Substitutions in a nanobody against a Xanthocytophaga nuclease A inhibitor family protein

The target was a nuclease A inhibitor family protein from Xanthocytophaga, possibly one domain of it. Its site comprised two loops and nearby helical surface.

Target sequence: MNTGENSENSLKQVLLQAAEDLYYPSESDEPFAYFEWDFNGTKPLNEIDVKRFAQQTRQTPVEIQSVDDFFKRVTEVKEWYHEEEIKLVDKFKILKEKIISNLSNVQVYKLGRKEIEAYIVGKTPTGKWAGLSTKLTET

Starting nanobody: QVQLVESGGGLVQAGGSLRLSCAASGFIRSTAPVAWYRQAPGKEREWVAAIIGPEGSTKYADSVKGRFTISRDNAKNTVYLQMNSLKPEDTAVYYCYVDGYADYWGQGTQVTVSA

Predicted complex (target, then binder):
């Protein structure tokens, strides 16, 4: 039962619960972590702001990806999937749905090369920027 | 980068046998699922067989059950497709697929089965 005073705590719990025991597939298979950036919600978020909050330099390469593209591979079922793999796909579908239903203007910022920090970031109902992050290894 | 090199295709008479190989290079988990697909001229690509998980569980399309066998040699990072009792309808380009960090595809190897 939310009081309205803890809507960001409720958001964190919803997203982390949906991401529980999920590992985004890469060479390093990393879990998701919650983040929230204390940023003036009346201003648009840009890649310079993302790099600053992620404690990266302005020279760090960035790729911006839609949430649909980021989740495309993990939400597809293949012909050889058994029940366990289908359940995993369903969990990623639920995670994606929780992200897009609880945040607006969601984009994925991939920072770095080879060792990539991925930030799935959107705007909260209270006007802050928050979401889930994970780490990728792509060589 | 992950790279897949297929080999073993060729021309064979009906009733004959071929063994396809898919050698992988780069960083792939030994438990990554590996599958064979095929595509005949004018048809959509279709799944043929897969080997899944560390126990090497196998799965086959109905059209090849009992004739094709998928196997894996983890020491060589290679997956095989043994194709026995070949029929002209098995004629296709055969593709190796690895369900790893992304969708990894080989370039394909031609199998032609003559009557």
């Amino acid at each position: 039962m939310n009081t309205g005073e803890n809507s960001e705590n409720s958001l964190k719990q919803v997203l982390l619960q949906a991401a529980e025991d999920l590992y985004y597939p890469s060479e390093s298979d990393e879990p998701f972590a919650y983040f929230e950036w204390d940023f003036n919600g009346t201003k648009p978020l840009n890649e310079i702001d993302v790099k600053r909050f992620a404690q990266q330099t302005r020279q760090t390469p960035v790729e911006i990806q839609s949430v649909d593209d980021f989740f495309k591979r993990v939400t597809e079922v293949k012909e050889w999937y058994h029940e366990e793999e289908i359940k995993l796909v369903d969990k990623f579908k639920i995670l994606k749905e929780k992200i897009i239903s609880n945040l607006s203007n969601v984009q994925v910022y991939k920072l770095g090369r080879k060792e990539i920090e991925a930030y799935i970031v959107g705007k909260t109902p209270t006007g802050k920027w928050a979401g889930l992050s994970t780490k990728l290894t792509e060589t | 980068q992950v790279q897949l090199v297929e080999s073993g295709g060729g021309l064979v008479q009906a009733g004959g046998s071929l063994r396809l190989s898919c050698a992988a290079s780069g960083f792939i988990r030994s438990t990554a699922p590996v599958a064979w697909y095929r595509q005949a001229p004018g048809k959509e690509r279709e799944w043929v067989a897969a080997i899944i998980g560390p126990e090497g569980s196998t799965k086959y399309a109905d059209s090849v059950k009992g004739r094709f066998t998928i196997s894996r040699d983890n020491a060589k990072n290679t997956v095989y497709l043994q194709m026995n009792s070949l029929k002209p309808e098995d004629t296709a380009v055969y593709y190796c697929y690895v369900d790893g960090y992304a969708d990894y595809w080989g370039q394909g190897t031609q199998v032609t089965v003559s009557a």

Numbering ran sequentially along each chain, without an antibody scheme. Initially, the nanobody's CDRs and framework surrounded target Trp80, CDR3 aspartates paired with target Arg73 and Lys78, and CDR1 reached target Glu27 and Asp29. All structures and outcomes, whether gains, losses or ties, were computed rather than measured.

The first trial, p.Ile52Ser + p.Pro54Arg in CDR2, scored far above the start and became the running best. Ile52 had rested against target Trp80, whereas Ser52 met target His82 and hydrogen-bonded to Glu84. The backbone at binder positions 53 to 55 now bonded to target Glu84 and Glu85. Replacing proline frees a backbone NH, which plausibly suited these carboxylates, though neither substitution was tested alone.

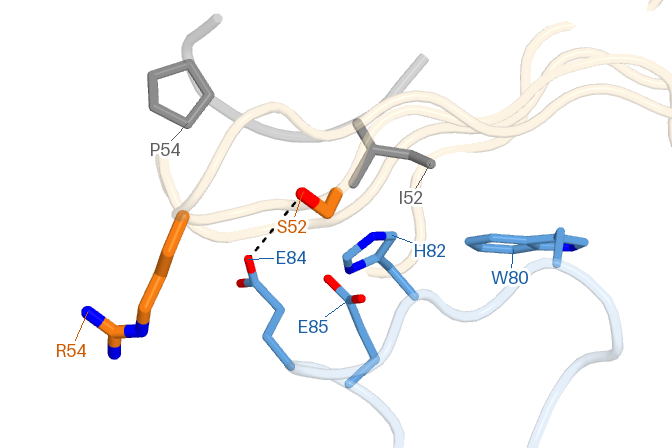
The p.Ile52Ser + p.Pro54Arg site, with old side chains in gray, new ones in orange, and target Trp80, His82, Glu84 and Glu85 in blue. Here and below, any dashes link polar atoms that lie close in one sampled model; the text goes by what most predictions agree on, which may be fewer bonds.

In CDR3, p.Ala102Trp made no clear predicted difference and was not kept. A backbone hydrogen bond to target Arg73 gave way to packing against target Glu138, apparently an even trade.

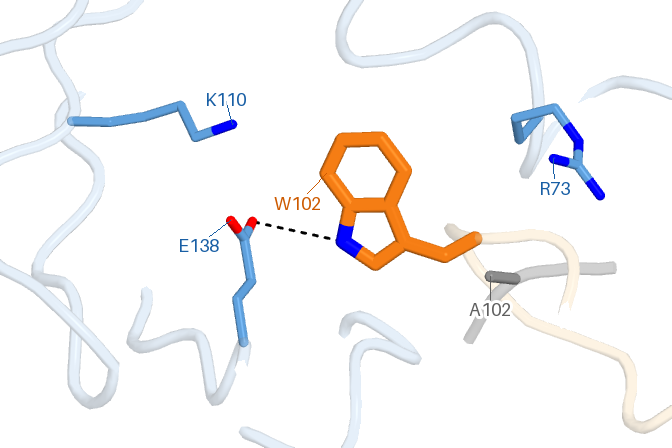
The p.Ala102Trp substitution with target Arg73, Lys110 and Glu138.

The pair p.Phe27Tyr + p.Gly53Ser scored level with the running best, which stood. Binder Tyr27 added a hydrogen bond to the backbone of target Glu27, and Ser53 added bonds to target Glu84 and Glu85. Perhaps these merely replaced bonds to water.

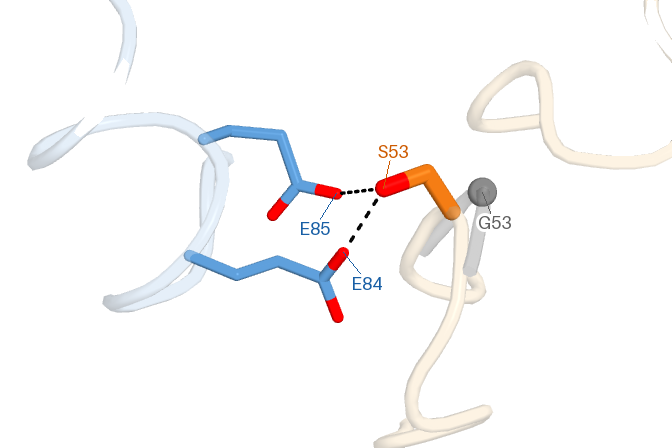
The p.Gly53Ser substitution with target Glu84 and Glu85.

Next, p.Ser52Gln + p.Arg54Asp underperformed in silico. The longer Gln52 only grazed the target and Asp54 made no consistent contact, so both positions lost their bonds to target Glu84. Binder Gly53 also released target Glu85. Crowding or charge repulsion could have displaced CDR2.

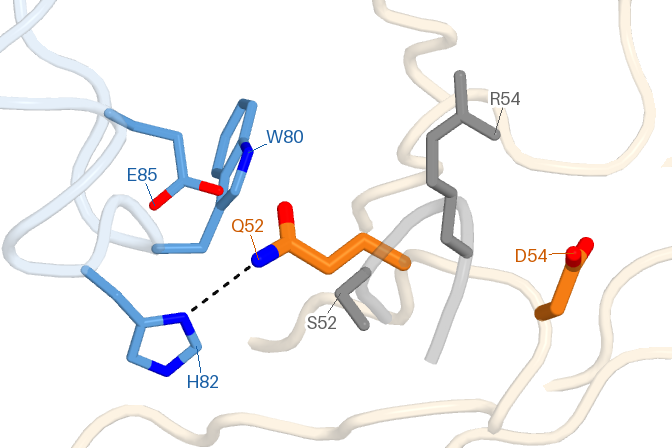
The p.Ser52Gln + p.Arg54Asp site with target Trp80, His82 and Glu85, the old binder superimposed on the new pose.

With p.Ser52Asn + p.Tyr101Glu came a large predicted loss. Ser52 had held target Glu84, and Tyr101 had lain along target Pro25, Ser26 and Glu27. The variant could not be placed reliably, leaving its contacts unknown, although a glutamate might be unwelcome beside that acidic loop.

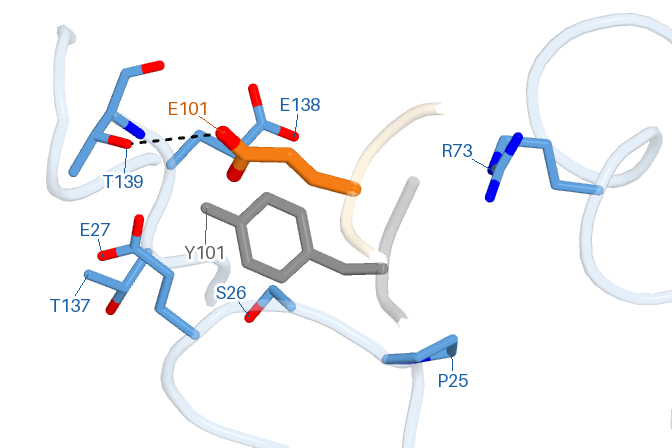
The p.Tyr101Glu substitution with target residues including Pro25, Ser26, Glu27 and Arg73.

The predicted effect of p.Glu55Arg + p.Asp99Glu was negative. Arg55 removed a like-charge pairing with target Glu84 and kept the backbone bond to it. Glu99, one carbon longer than aspartate, still bonded to target Tyr81 but switched its salt bridge from target Arg73 to Lys78, possibly a poorer fit.

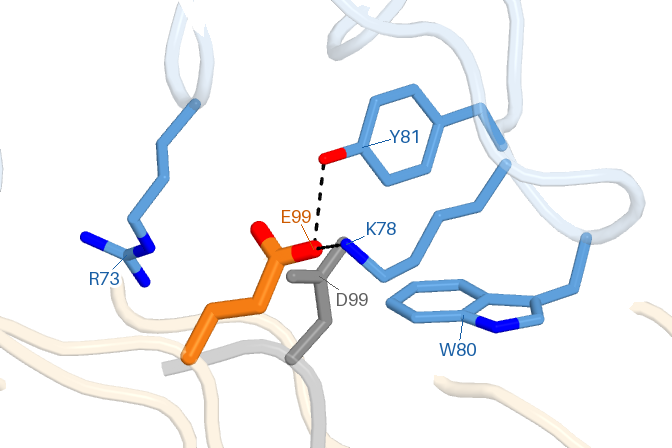
The p.Asp99Glu substitution with target Arg73, Lys78, Trp80 and Tyr81.

On its own, p.Glu55Lys was neutral in silico and was set aside. Lysine preserved the packing and backbone bond to target Glu84, so charge at binder position 55 seemed to matter little. That cast suspicion on Glu99 in the preceding trial.

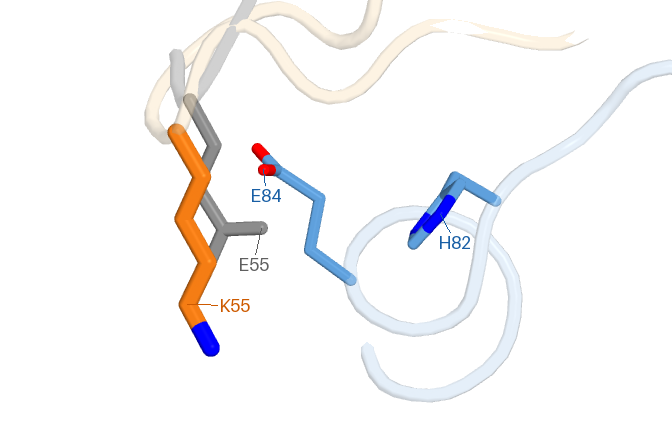
The p.Glu55Lys substitution with target His82 and Glu84.

By the model, p.Ala50Ile + p.Asp99Gly was far less likely to bind. Ile50 touched target Trp80 as alanine had, but glycine gave up Asp99's salt bridge to target Arg73 and hydrogen bond to Tyr81. Those losses, extra bulk against the tryptophan, or both could have been responsible.

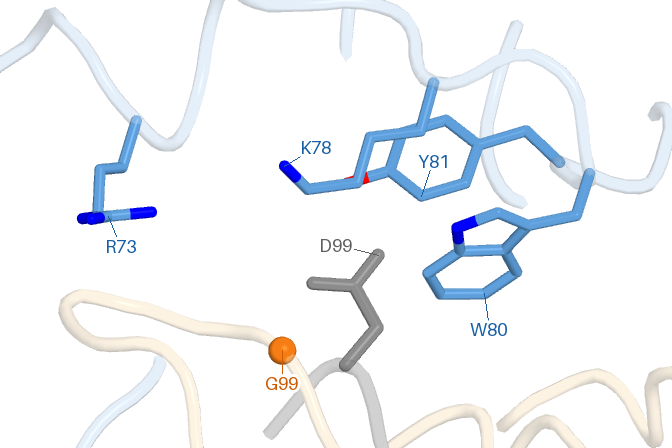
The p.Asp99Gly substitution with target Arg73, Lys78, Trp80 and Tyr81.

In CDR1, p.Ile28Thr outperformed the running best in silico and replaced it. Ile28 had made no lasting contact, whereas Thr28 formed a backbone-to-backbone hydrogen bond with target Glu27, and binder Val2 and Arg29 gained packing on the same loop. The smaller, polar residue may have let CDR1 settle closer, although the salt bridge from binder Asp99 to target Arg73 disappeared.

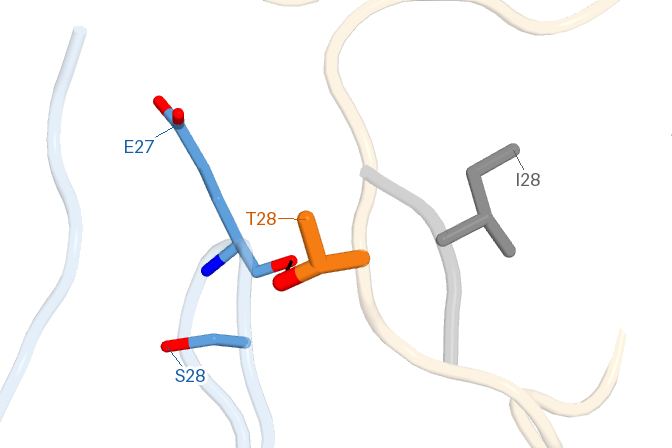
The p.Ile28Thr substitution with target Glu27 and Ser28, the old binder superimposed on the new pose.

The CDR3 substitution p.Tyr97Asp scored below this new running best. Tyrosine had hydrogen-bonded to target Arg73 and packed against Lys78 and Trp80. Aspartate offered a salt bridge to target Lys78, which apparently could not replace the ring's broad contact.

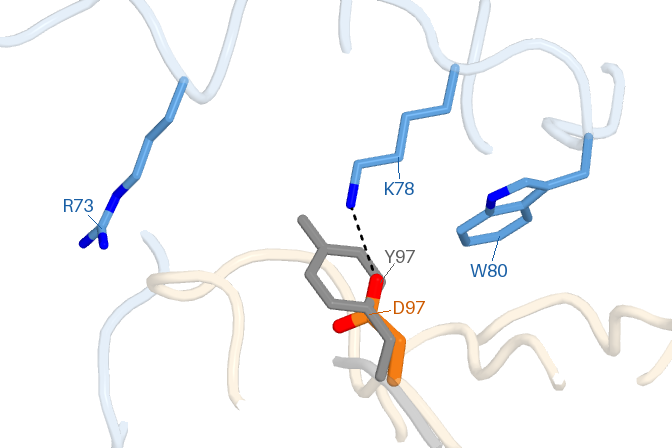
The p.Tyr97Asp substitution with target Arg73, Lys78 and Trp80.

For p.Gly100Arg, the predicted effect was negative. Arginine gained a salt bridge to target Asp29 but lost glycine's backbone bond to target Arg73, while binder Phe27 and Arg29 shed contacts with target residues 25 to 27. The long side chain probably disturbed CDR1's fit.

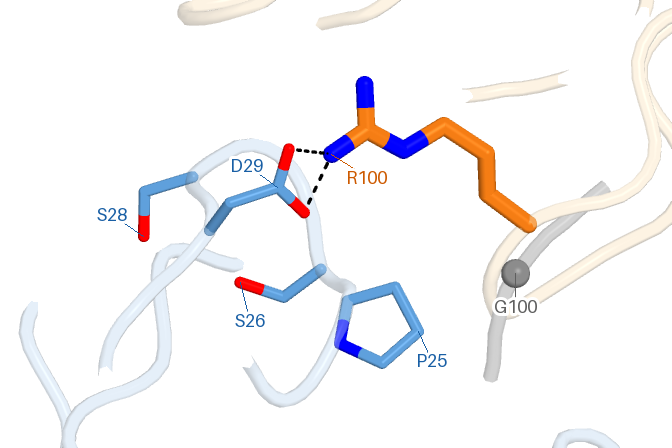
The p.Gly100Arg substitution with target Pro25, Ser26, Ser28 and Asp29.

The combination p.Glu55Gly + p.Asp99Gly gave a predicted loss. Gly55 retained the backbone bond to target Glu84 but lost its packing, and Gly99 abandoned target Lys78, Trp80 and Tyr81. Every variant replacing Asp99 had fared worse, suggesting that it mattered, though it was never changed alone.

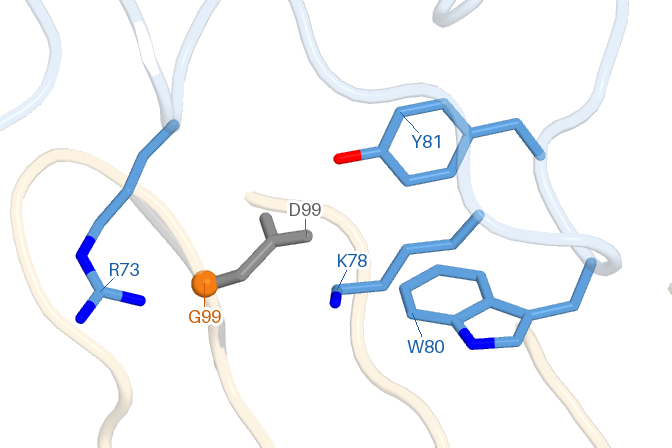
The p.Asp99Gly substitution with target Arg73, Lys78, Trp80 and Tyr81.

The model made p.Arg29Gly less likely to bind. Binder Arg29 had stretched along target residues 25 to 29 and bonded to the backbone of target Ser26, while glycine merely brushed that loop. A long, basic side chain seemed well suited to this acidic surface.

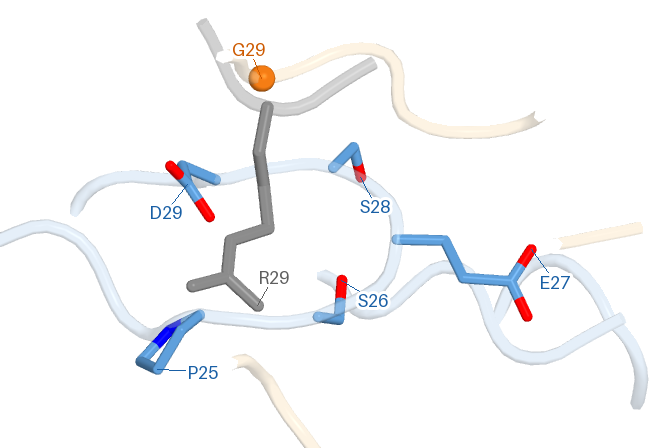
The p.Arg29Gly substitution with target Pro25, Ser26, Glu27, Ser28 and Asp29.

Then p.Ala35Leu scored far below the running best. Both residues touched target Trp80, but with leucine, binder Arg29 lost contacts with target Pro25, Ser26 and Glu27. The added bulk likely crowded the tryptophan's pocket and shifted the nanobody.

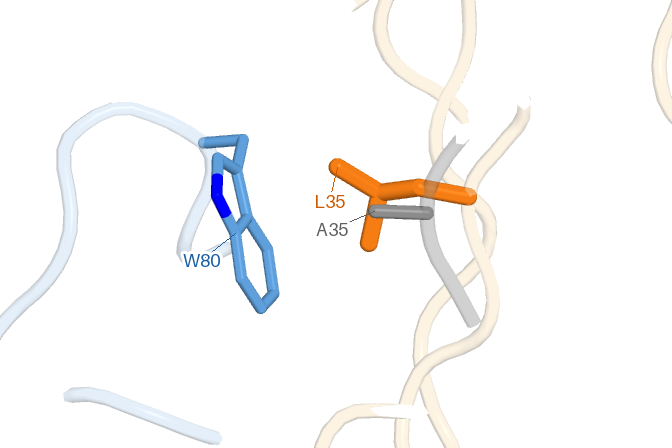
The p.Ala35Leu substitution with target Trp80.

In CDR3, p.Tyr101Val brought a predicted gain and became the running best. Valine kept the packing on target Tyr24 and Ser26 and the backbone bond to Pro25, added packing on that proline, and gave up tyrosine's contacts with target Glu138. A compact hydrophobic group may have fitted better, though the contacts did not fully explain the gain.

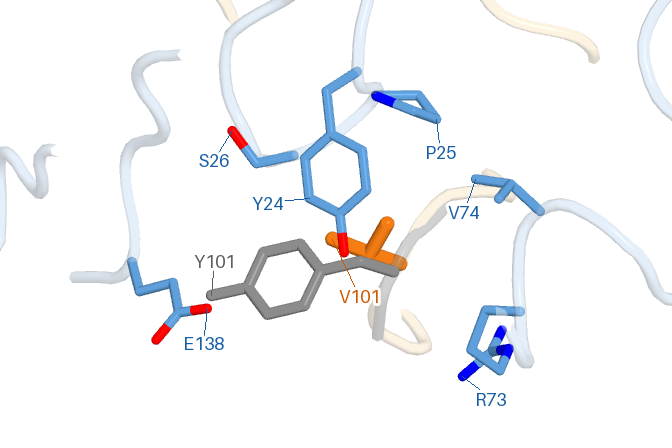
The p.Tyr101Val substitution with target residues including Tyr24, Pro25, Ser26 and Glu138.

The best design overall carried p.Ile28Thr + p.Ile52Ser + p.Pro54Arg + p.Tyr101Val. It scored far above the start, with a confidently predicted interface.

Final sequence: QVQLVESGGGLVQAGGSLRLSCAASGFTRSTAPVAWYRQAPGKEREWVAAISGREGSTKYADSVKGRFTISRDNAKNTVYLQMNSLKPEDTAVYYCYVDGVADYWGQGTQVTVSA

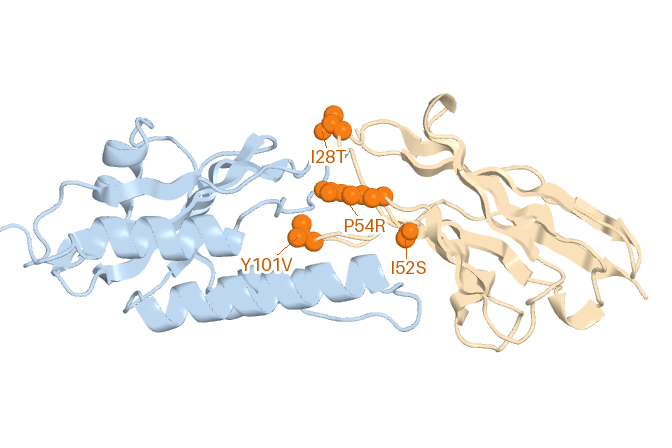
The final complex, with the target in pale blue, the binder in pale orange, and side chains differing from the start as orange spheres.

The predictions favored enclosing target Trp80 with small residues at binder position 35 and possibly 50, alongside aromatic Trp47 and Tyr97. Near target Arg73 and Tyr81, they favored Gly100 and probably a short carboxylate at binder position 99. Target Glu84 and Glu85 were best met by the Ser52 and Arg54 pair, with CDR2 backbone supplying most of the bonds. Along target residues 24 to 29, the preferred binder residues were small, polar Thr28, long, basic Arg29 and compact, hydrophobic Val101. The model argued against adding bulk at binder positions 35 or 100, trading Tyr97's ring for a charge and, less certainly, lengthening Ser52 or placing acids at 54 or 101.